Interviewer: The target is retinol binding protein 7: MAKLMKPQKVIQQNGDVFTIRTISSLRNYAIEFTVGKEFDEETKGVDNQKLKSLVTWDNGRLVCVQIGEKKNRGWVHWLEGDDLHLELTCEDQICKQVFKKVQETS

The starting binder is a nanobody: QVQLVESGGGLVQPGGSLRLSCAASGSIASISVMGWYRQAPGKQRELVAHILSTGSTFYADSVKGRFTISRDNAKNTVYLQMNSLKPEDTAVYYCNEYGLDLDDSGNTLKPKYDSWGQGTQVTVSS

Predicted complex (target, then binder):
Amino acid sequence: MAKLMKPQKVIQQNGDVFTIRTISSLRNYAIEFTVGKEFDEETKGVDNQKLKSLVTWDNGRLVCVQIGEKKNRGWVHWLEGDDLHLELTCEDQICKQVFKKVQETS
Amino acid sequence: QVQLVESGGGLVQPGGSLRLSCAASGSIASISVMGWYRQAPGKQRELVAHILSTGSTFYADSVKGRFTISRDNAKNTVYLQMNSLKPEDTAVYYCNEYGLDLDDSGNTLKPKYDSWGQGTQVTVSS
Repeated sequence: MAKLMKPQKVIQQNGDVFTIRTISSLRNYAIEFTVGKEFDEETKGVDNQKLKSLVTWDNGRLVCVQIGEKKNRGWVHWLEGDDLHLELTCEDQICKQVFKKVQETS
Repeated sequence: QVQLVESGGGLVQPGGSLRLSCAASGSIASISVMGWYRQAPGKQRELVAHILSTGSTFYADSVKGRFTISRDNAKNTVYLQMNSLKPEDTAVYYCNEYGLDLDDSGNTLKPKYDSWGQGTQVTVSS
């Protein structure tokens, strides 16, 4: 049976410009965007959908609406202390994830 | 609560053009997506095009380059310009609007509504 590995998420922010990378043993996925500016996105290796995406700030949350073949697609990222929360929505599915801050061991 | 009224369907020869209109009333979401779906006899309803309230558009591969979706936010009306029509475009075309909003917790992006029109027939036949 193949071992499932928990993904790591790397977020870089410079003003309104973000890079979000999701890194796992199965695949890497990355997006770059400016808040308030739409961008093209393709979910290669996930569900292989072409999207027009827009990220905005809402009440301290980073909110993305994704327009493509599937309805009600988007996500919300937010912080609670050192924990990064992510909630993904697509059609009737909701996926909740929490990422713990990785401590440096050296 | 959201009501959608479609118009503009009809019979056209291959290579012809039609323009569909859909007027919406009662929209209450801060983020809304309007669009067109179609359903041919014996087939599943499929997406044709979406347009976000900010003007961003998405097209199904089968119509890209031939169809153009546009939106008049002041009238809350969406249009579908269909050019170079083919027999395989024959279907009932449905207008759709769905609104997304954060739930009471502020953490979940949920559909607030998902409304459909009654449909308008487009027939492409020689």

Which site are we discussing?

Designer: A stretch of the target's strands and connecting loops, mainly between K50 and I94, plus E38. All structures and outcomes here are computed predictions, not assay results. Numbering is sequential along each chain, without an antibody scheme. The starting nanobody, our initial working design, has no reliable pose.

Interviewer: After I31V/N96I, does predicted binding go down?

Designer: No, it stays about level. Trimming CDR1 residue 31 and making CDR3 residue 96 hydrophobic leaves the pose unresolved, so there are no contacts to interpret. Neither mutation is kept.

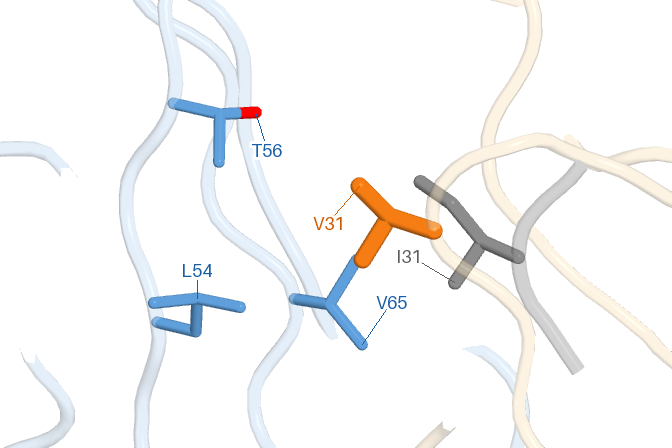
I31V near target L54, T56 and V65, with the old side chain gray, the new one orange and target residues blue. These views use one predicted model apiece and draw its polar contacts as dashes; the description keeps to bonds found in a majority of the models.

Interviewer: Would dropping T54G/T57A/L102F mean missing a better binder?

Designer: Yes, predicted binding improves greatly, and this becomes the working design. A pose emerges. In CDR2, G54 hydrogen-bonds through its backbone to target E38, while A57 grazes target K52 and I67. In CDR3, F102 rests on target R61 and V76. Glycine may let the loop turn toward E38, but no mutation can take sole credit.

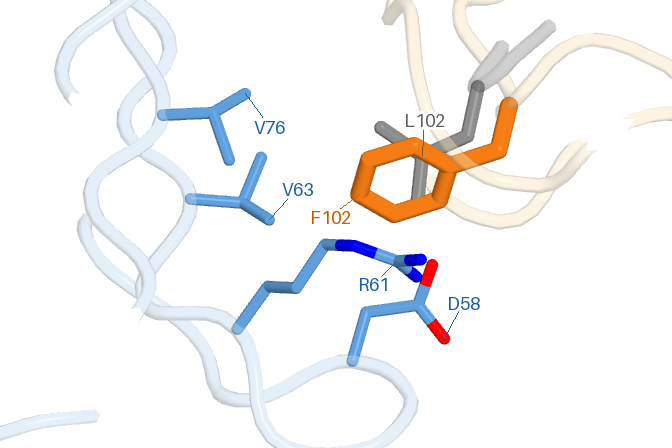
L102F beside target D58, R61, V63 and V76.

Interviewer: True or false: F58Y/F102L weakens predicted binding.

Designer: False, it improves, and both are carried forward. Y58 in CDR2 covers target I67, G68 and E69, as phenylalanine does. The restored L102 adds target D58 and V63 to its contacts, perhaps fitting better than a rigid ring. Binder N107 gains a hydrogen bond to target R61, although binder L109 loses target V76 and E87.

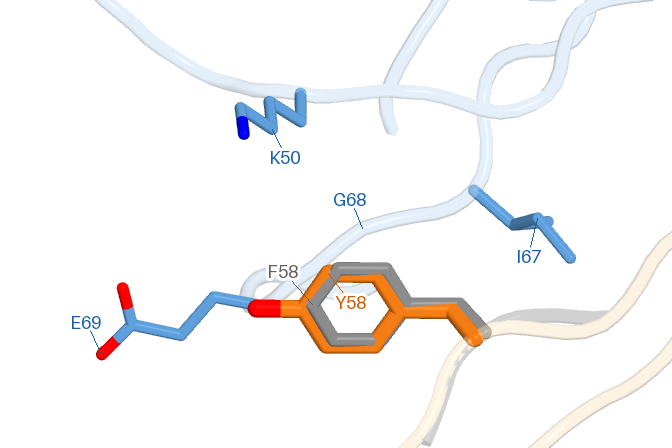
F58Y beside target K50, I67, G68 and E69.

Interviewer: Does modelled binding fall with Y58F/L100Y?

Designer: Yes, it falls, so neither is kept. F58 retains tyrosine's contacts. Y100 in CDR3 stays against target V65 and adds a hydrogen bond to the backbone of target N72. However, binder N96 loses its bond to target K71, and binder L102 leaves target V63. Those losses may outweigh the gain.

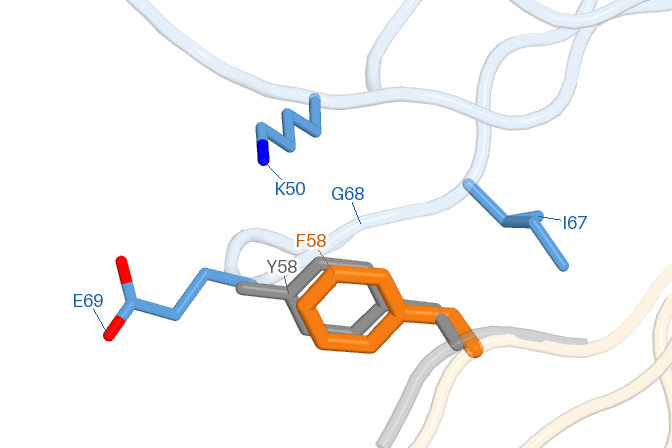
Y58F beside target K50, I67, G68 and E69.

Interviewer: I'm tempted to drop L52A/S56L/G106A. Would I miss anything?

Designer: No, drop it; predicted binding declines. Binder L52 spans target E38, K52, S53 and I67, whereas alanine reaches only I67. L56 fills some of that space but lacks serine's hydroxyl, and the bonds from binder residues 54 to 56 to target E38 disappear. A106 loses glycine's backbone bond to target R61. A new salt bridge from binder D104 to R61 apparently cannot compensate.

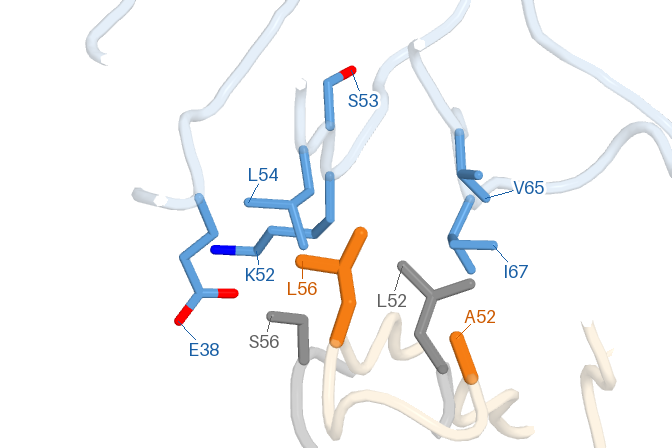
S56L and L52A near target E38, K52 and I67, with the old binder laid onto the new pose.

Interviewer: True or false: L102F/S105G is predicted to bind less well than the working design.

Designer: True, and it is set aside. F102 touches the same target residues as leucine, and CDR3 position 105 makes no lasting contact either way. Binder L109 loses target G74, but the contacts explain little here.

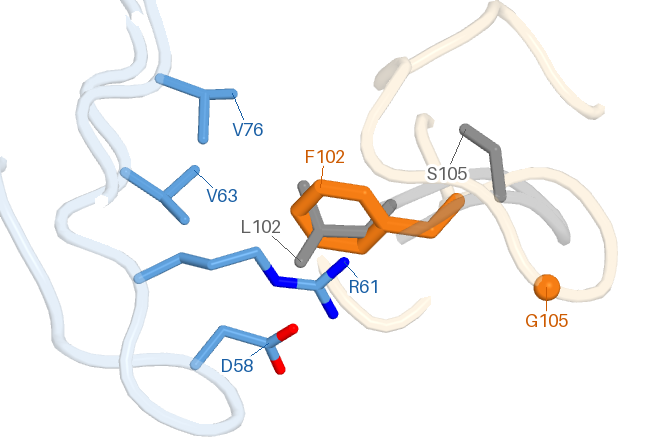
L102F and S105G near target D58, R61, V63 and V76.

Interviewer: After Y58H/L109I, is binding expected to go down?

Designer: Yes, so we keep the working design. H58 retains tyrosine's partners with a smaller, more polar ring. In CDR3, I109 trades target V63 and G74 for V76, which binder L102 loses. Isoleucine's branch near the backbone may reposition the loop, though histidine could also contribute.

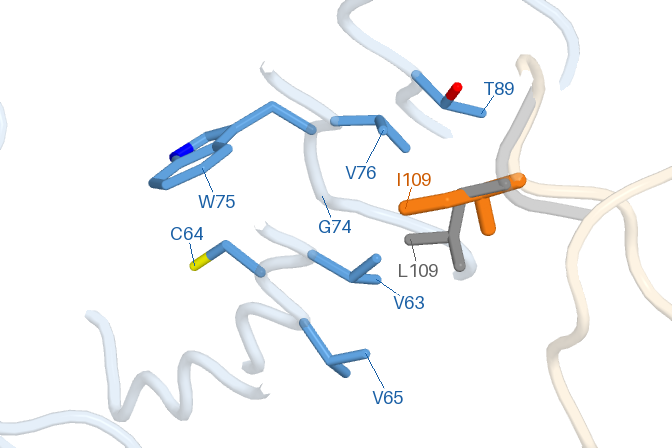
L109I beside target V63, G74 and V76.

Interviewer: Would skipping L109I/D114N cost us a better binder?

Designer: No, skip it; predicted binding drops sharply. I109 now meets target V63, W75 and V76. Neutralizing D114 in CDR3 removes its salt bridge to target K71, and binder N96 loses its bond to that lysine too. Since both candidates contain I109, the larger drop suggests that pairing with K71 matters.

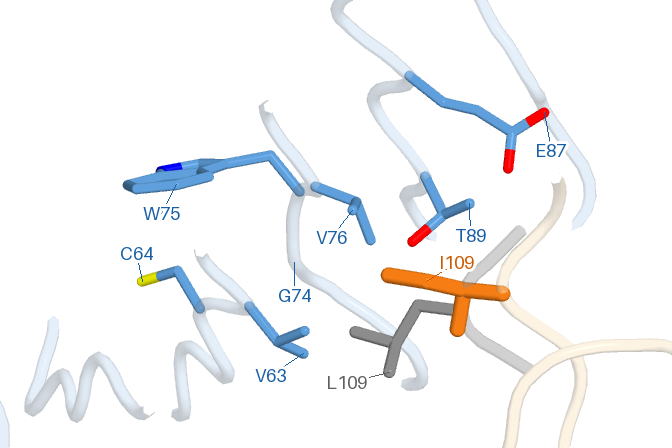
L109I beside target V63, W75 and V76.

Interviewer: True or false: L52V/Y58W lowers predicted binding.

Designer: True, by a lot, and both are discarded. The shorter V52 reaches only target I67. W58 bonds to the backbone of target K50 but gives up I67. Binder G54 and G55 lose target E38, as they do in the A52 candidate, so leucine may help seat CDR2.

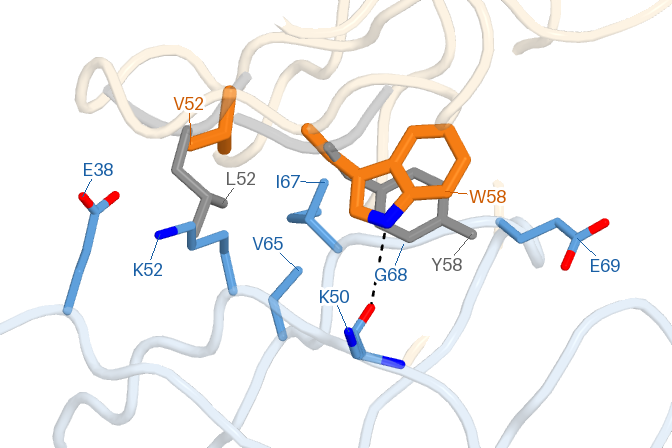
Y58W and L52V near target E38, K50, K52 and I67.

Interviewer: Does computed binding decrease with L52N/G54S/Y58S?

Designer: Yes, severely, and the pose becomes unreliable, so none is kept. Small polar residues replace the binder's leucine and tyrosine around target I67, while the glycine facing target E38 gains a side chain. Lost packing and a stiffer turn are both plausible causes.

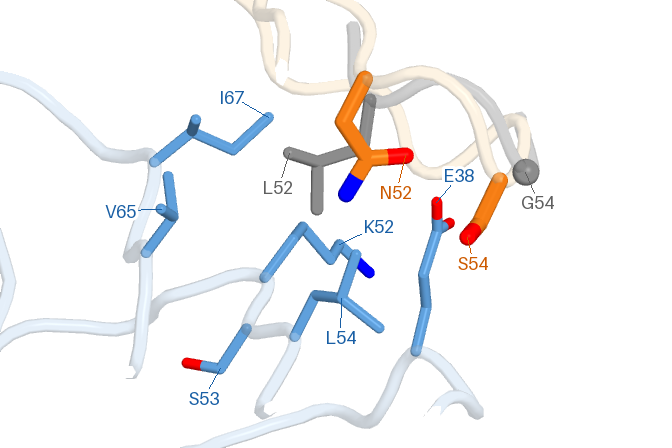
L52N and G54S near target E38, K52 and I67, with the variant laid onto the earlier design's pose.

Interviewer: Suppose I leave out L52N/G54A/G106S. Am I losing an improvement?

Designer: No, leave it out; predicted binding is much weaker. N52 retains only target I67, and binder residues 54 to 56 lose their backbone bonds to target E38. S106 merely brushes target E87 instead of bonding to R61. Both glycines may allow backbone shapes that other residues resist.

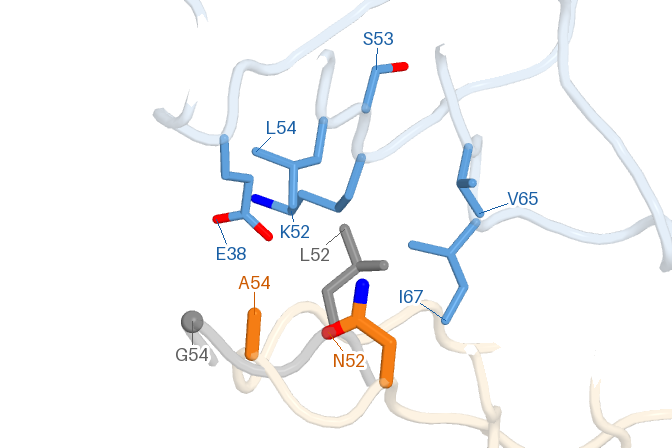
L52N and G54A near target E38, K52 and I67.

Interviewer: True or false: A57I/Y98F/L102I is expected to bind less well.

Designer: True, far less well, with no dependable pose, so it is rejected. The mutations add bulk near target K52 and I67, remove the hydroxyl from a CDR3 ring lying against target K71, and reshape the side chain by target V63. Without a pose, I cannot assign blame.

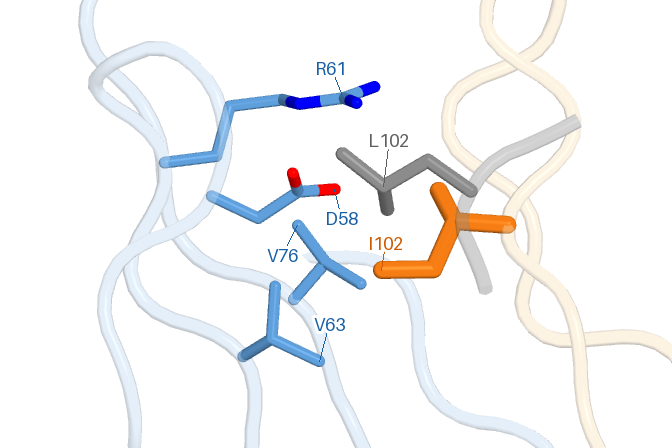
L102I beside target D58, R61, V63 and V76.

Interviewer: After S56Y/G106D/D114Q, does predicted binding go down?

Designer: Yes, steeply, and the pose is unresolved, so none is adopted. In the working design, these positions bond to target E38, R61 and K71, respectively. Tyrosine may crowd E38, aspartate may constrain the glycine's backbone, and neutral glutamine cannot form a salt bridge.

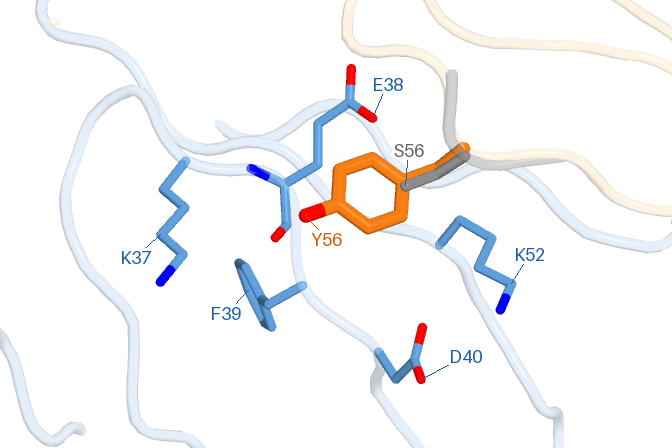
S56Y near target E38, D40 and K52, with the variant laid onto the earlier design's pose.

Interviewer: Would dropping S56R/T108V mean overlooking a better binder?

Designer: No, drop it; modelled binding is far poorer, with no trustworthy pose. Arginine might seem suited to target E38, but it is much longer than serine, and target K52 nearby is also positive. In CDR3, valine mimics T108's shape but lacks the hydroxyl to bond with target E87. Either could be responsible.

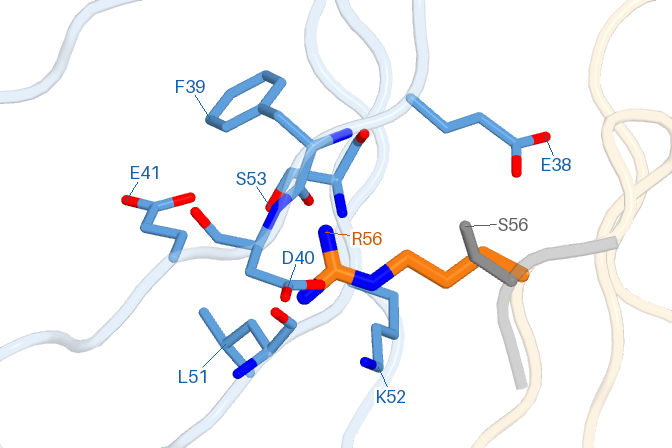
S56R near target E38, D40 and K52, with the variant laid onto the earlier design's pose.

Interviewer: True or false: H50S/S56Q/N96Y reduces predicted binding.

Designer: True, greatly, so the working design stands. In CDR2, S50 loses histidine's bond to the backbone of target G68 and only skims I67. Q56 keeps its backbone bond to target E38 but swaps the side-chain bond for one to K52. Y96 bonds to target N72 instead of K71 and lies against that lysine, possibly displacing binder Y98, which loses contact there.

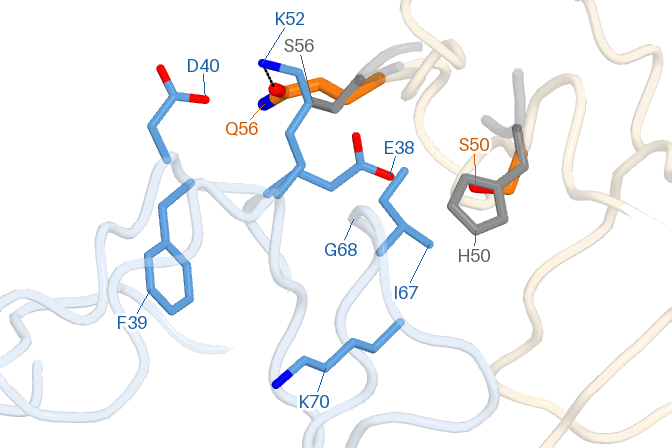
S56Q and H50S near target E38, K52, I67 and G68.

Interviewer: Is binding predicted to fall with Y58G/K110N?

Designer: Yes, heavily, leaving no clear pose, and neither is retained. Glycine removes the ring covering target I67, G68 and E69. Binder K110 in CDR3 has no persistent target contact, so the missing ring is the likelier cause, though it is not isolated.

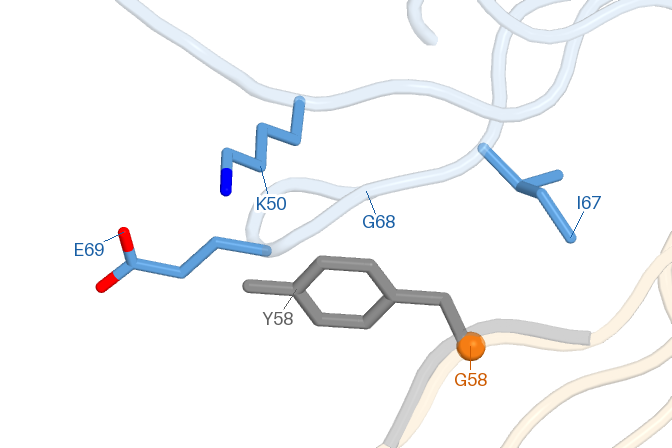
Y58G near target I67, G68 and E69, with the variant laid onto the earlier design's pose.

Interviewer: I'm tempted to drop L100Y/S105G. Would I miss a better binder?

Designer: Yes, keep it; predicted binding improves, making this the working design. Y100 preserves leucine's contact with target V65 and adds a hydrogen bond to target N72. G105 just grazes target R61 and may loosen the loop. Binder L102 and L109 shed some packing. Each mutation also appears in a weaker candidate, alongside F58 or F102, so those partners or the combination may explain the difference.

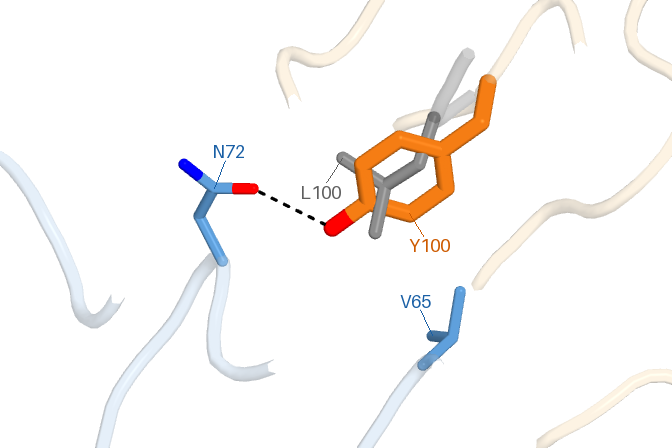
L100Y beside target V65 and N72.

Interviewer: True or false: I31V/D104E weakens predicted binding.

Designer: False, it is about the same, and neither is adopted. V31 keeps target L54 and V65 but loses T56. In CDR3, E104 gives up aspartate's faint contact with target R61. Both positions seem to tolerate conservative changes.

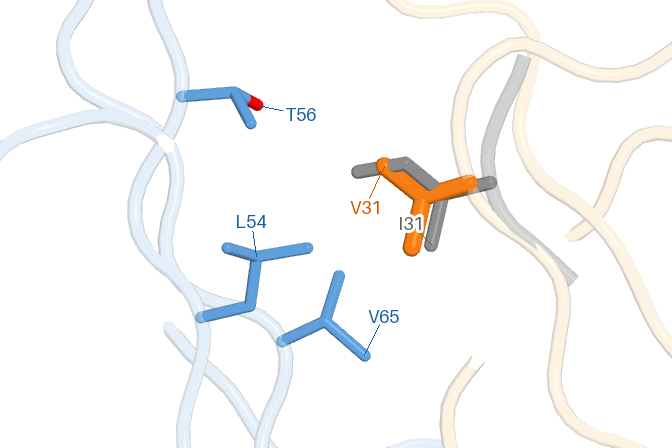
I31V beside target L54, T56 and V65.

Interviewer: Which design comes out best overall?

Designer: The one carrying T54G/T57A/F58Y/L100Y/S105G, with a confident modelled interface and far better predicted binding than the start: QVQLVESGGGLVQPGGSLRLSCAASGSIASISVMGWYRQAPGKQRELVAHILSGGSAYYADSVKGRFTISRDNAKNTVYLQMNSLKPEDTAVYYCNEYGYDLDDGGNTLKPKYDSWGQGTQVTVSS

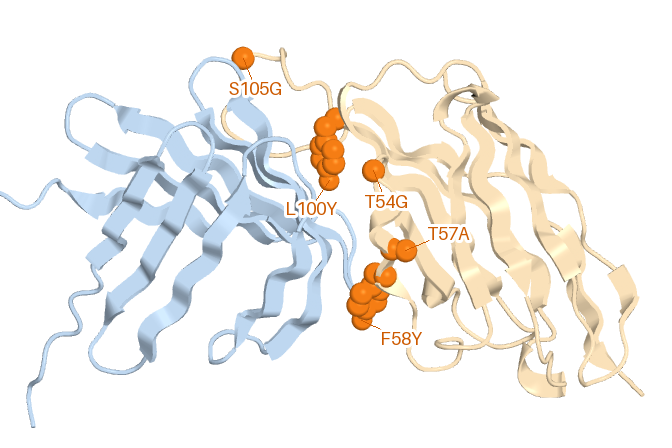
The final complex, with the target pale blue, the binder pale orange and side chains that differ from the start as orange spheres.

Interviewer: What does this target want from a binder?

Designer: The predictions favor a compact CDR2 turn, G54, G55 and S56, offering backbone and hydroxyl hydrogen bonds to target E38. Around target I67, they favor binder H50, a full-length leucine at 52 and tyrosine at 58.

In CDR3, they favor N96, Y98 and a negative D114 around target K71, and Y100 combining packing and hydrogen bonding at target V65 and N72. Binder G106 and N107 bond to target R61, and T108 supplies a hydroxyl for target E87. Leucine is favored at binder positions 102 and 109.

Candidates fare worse when they shorten binder residue 52, enlarge 54, 56 or 106, remove the ring at 58, or neutralize 114. Because mutations come in groups, each of these preferences remains an inference.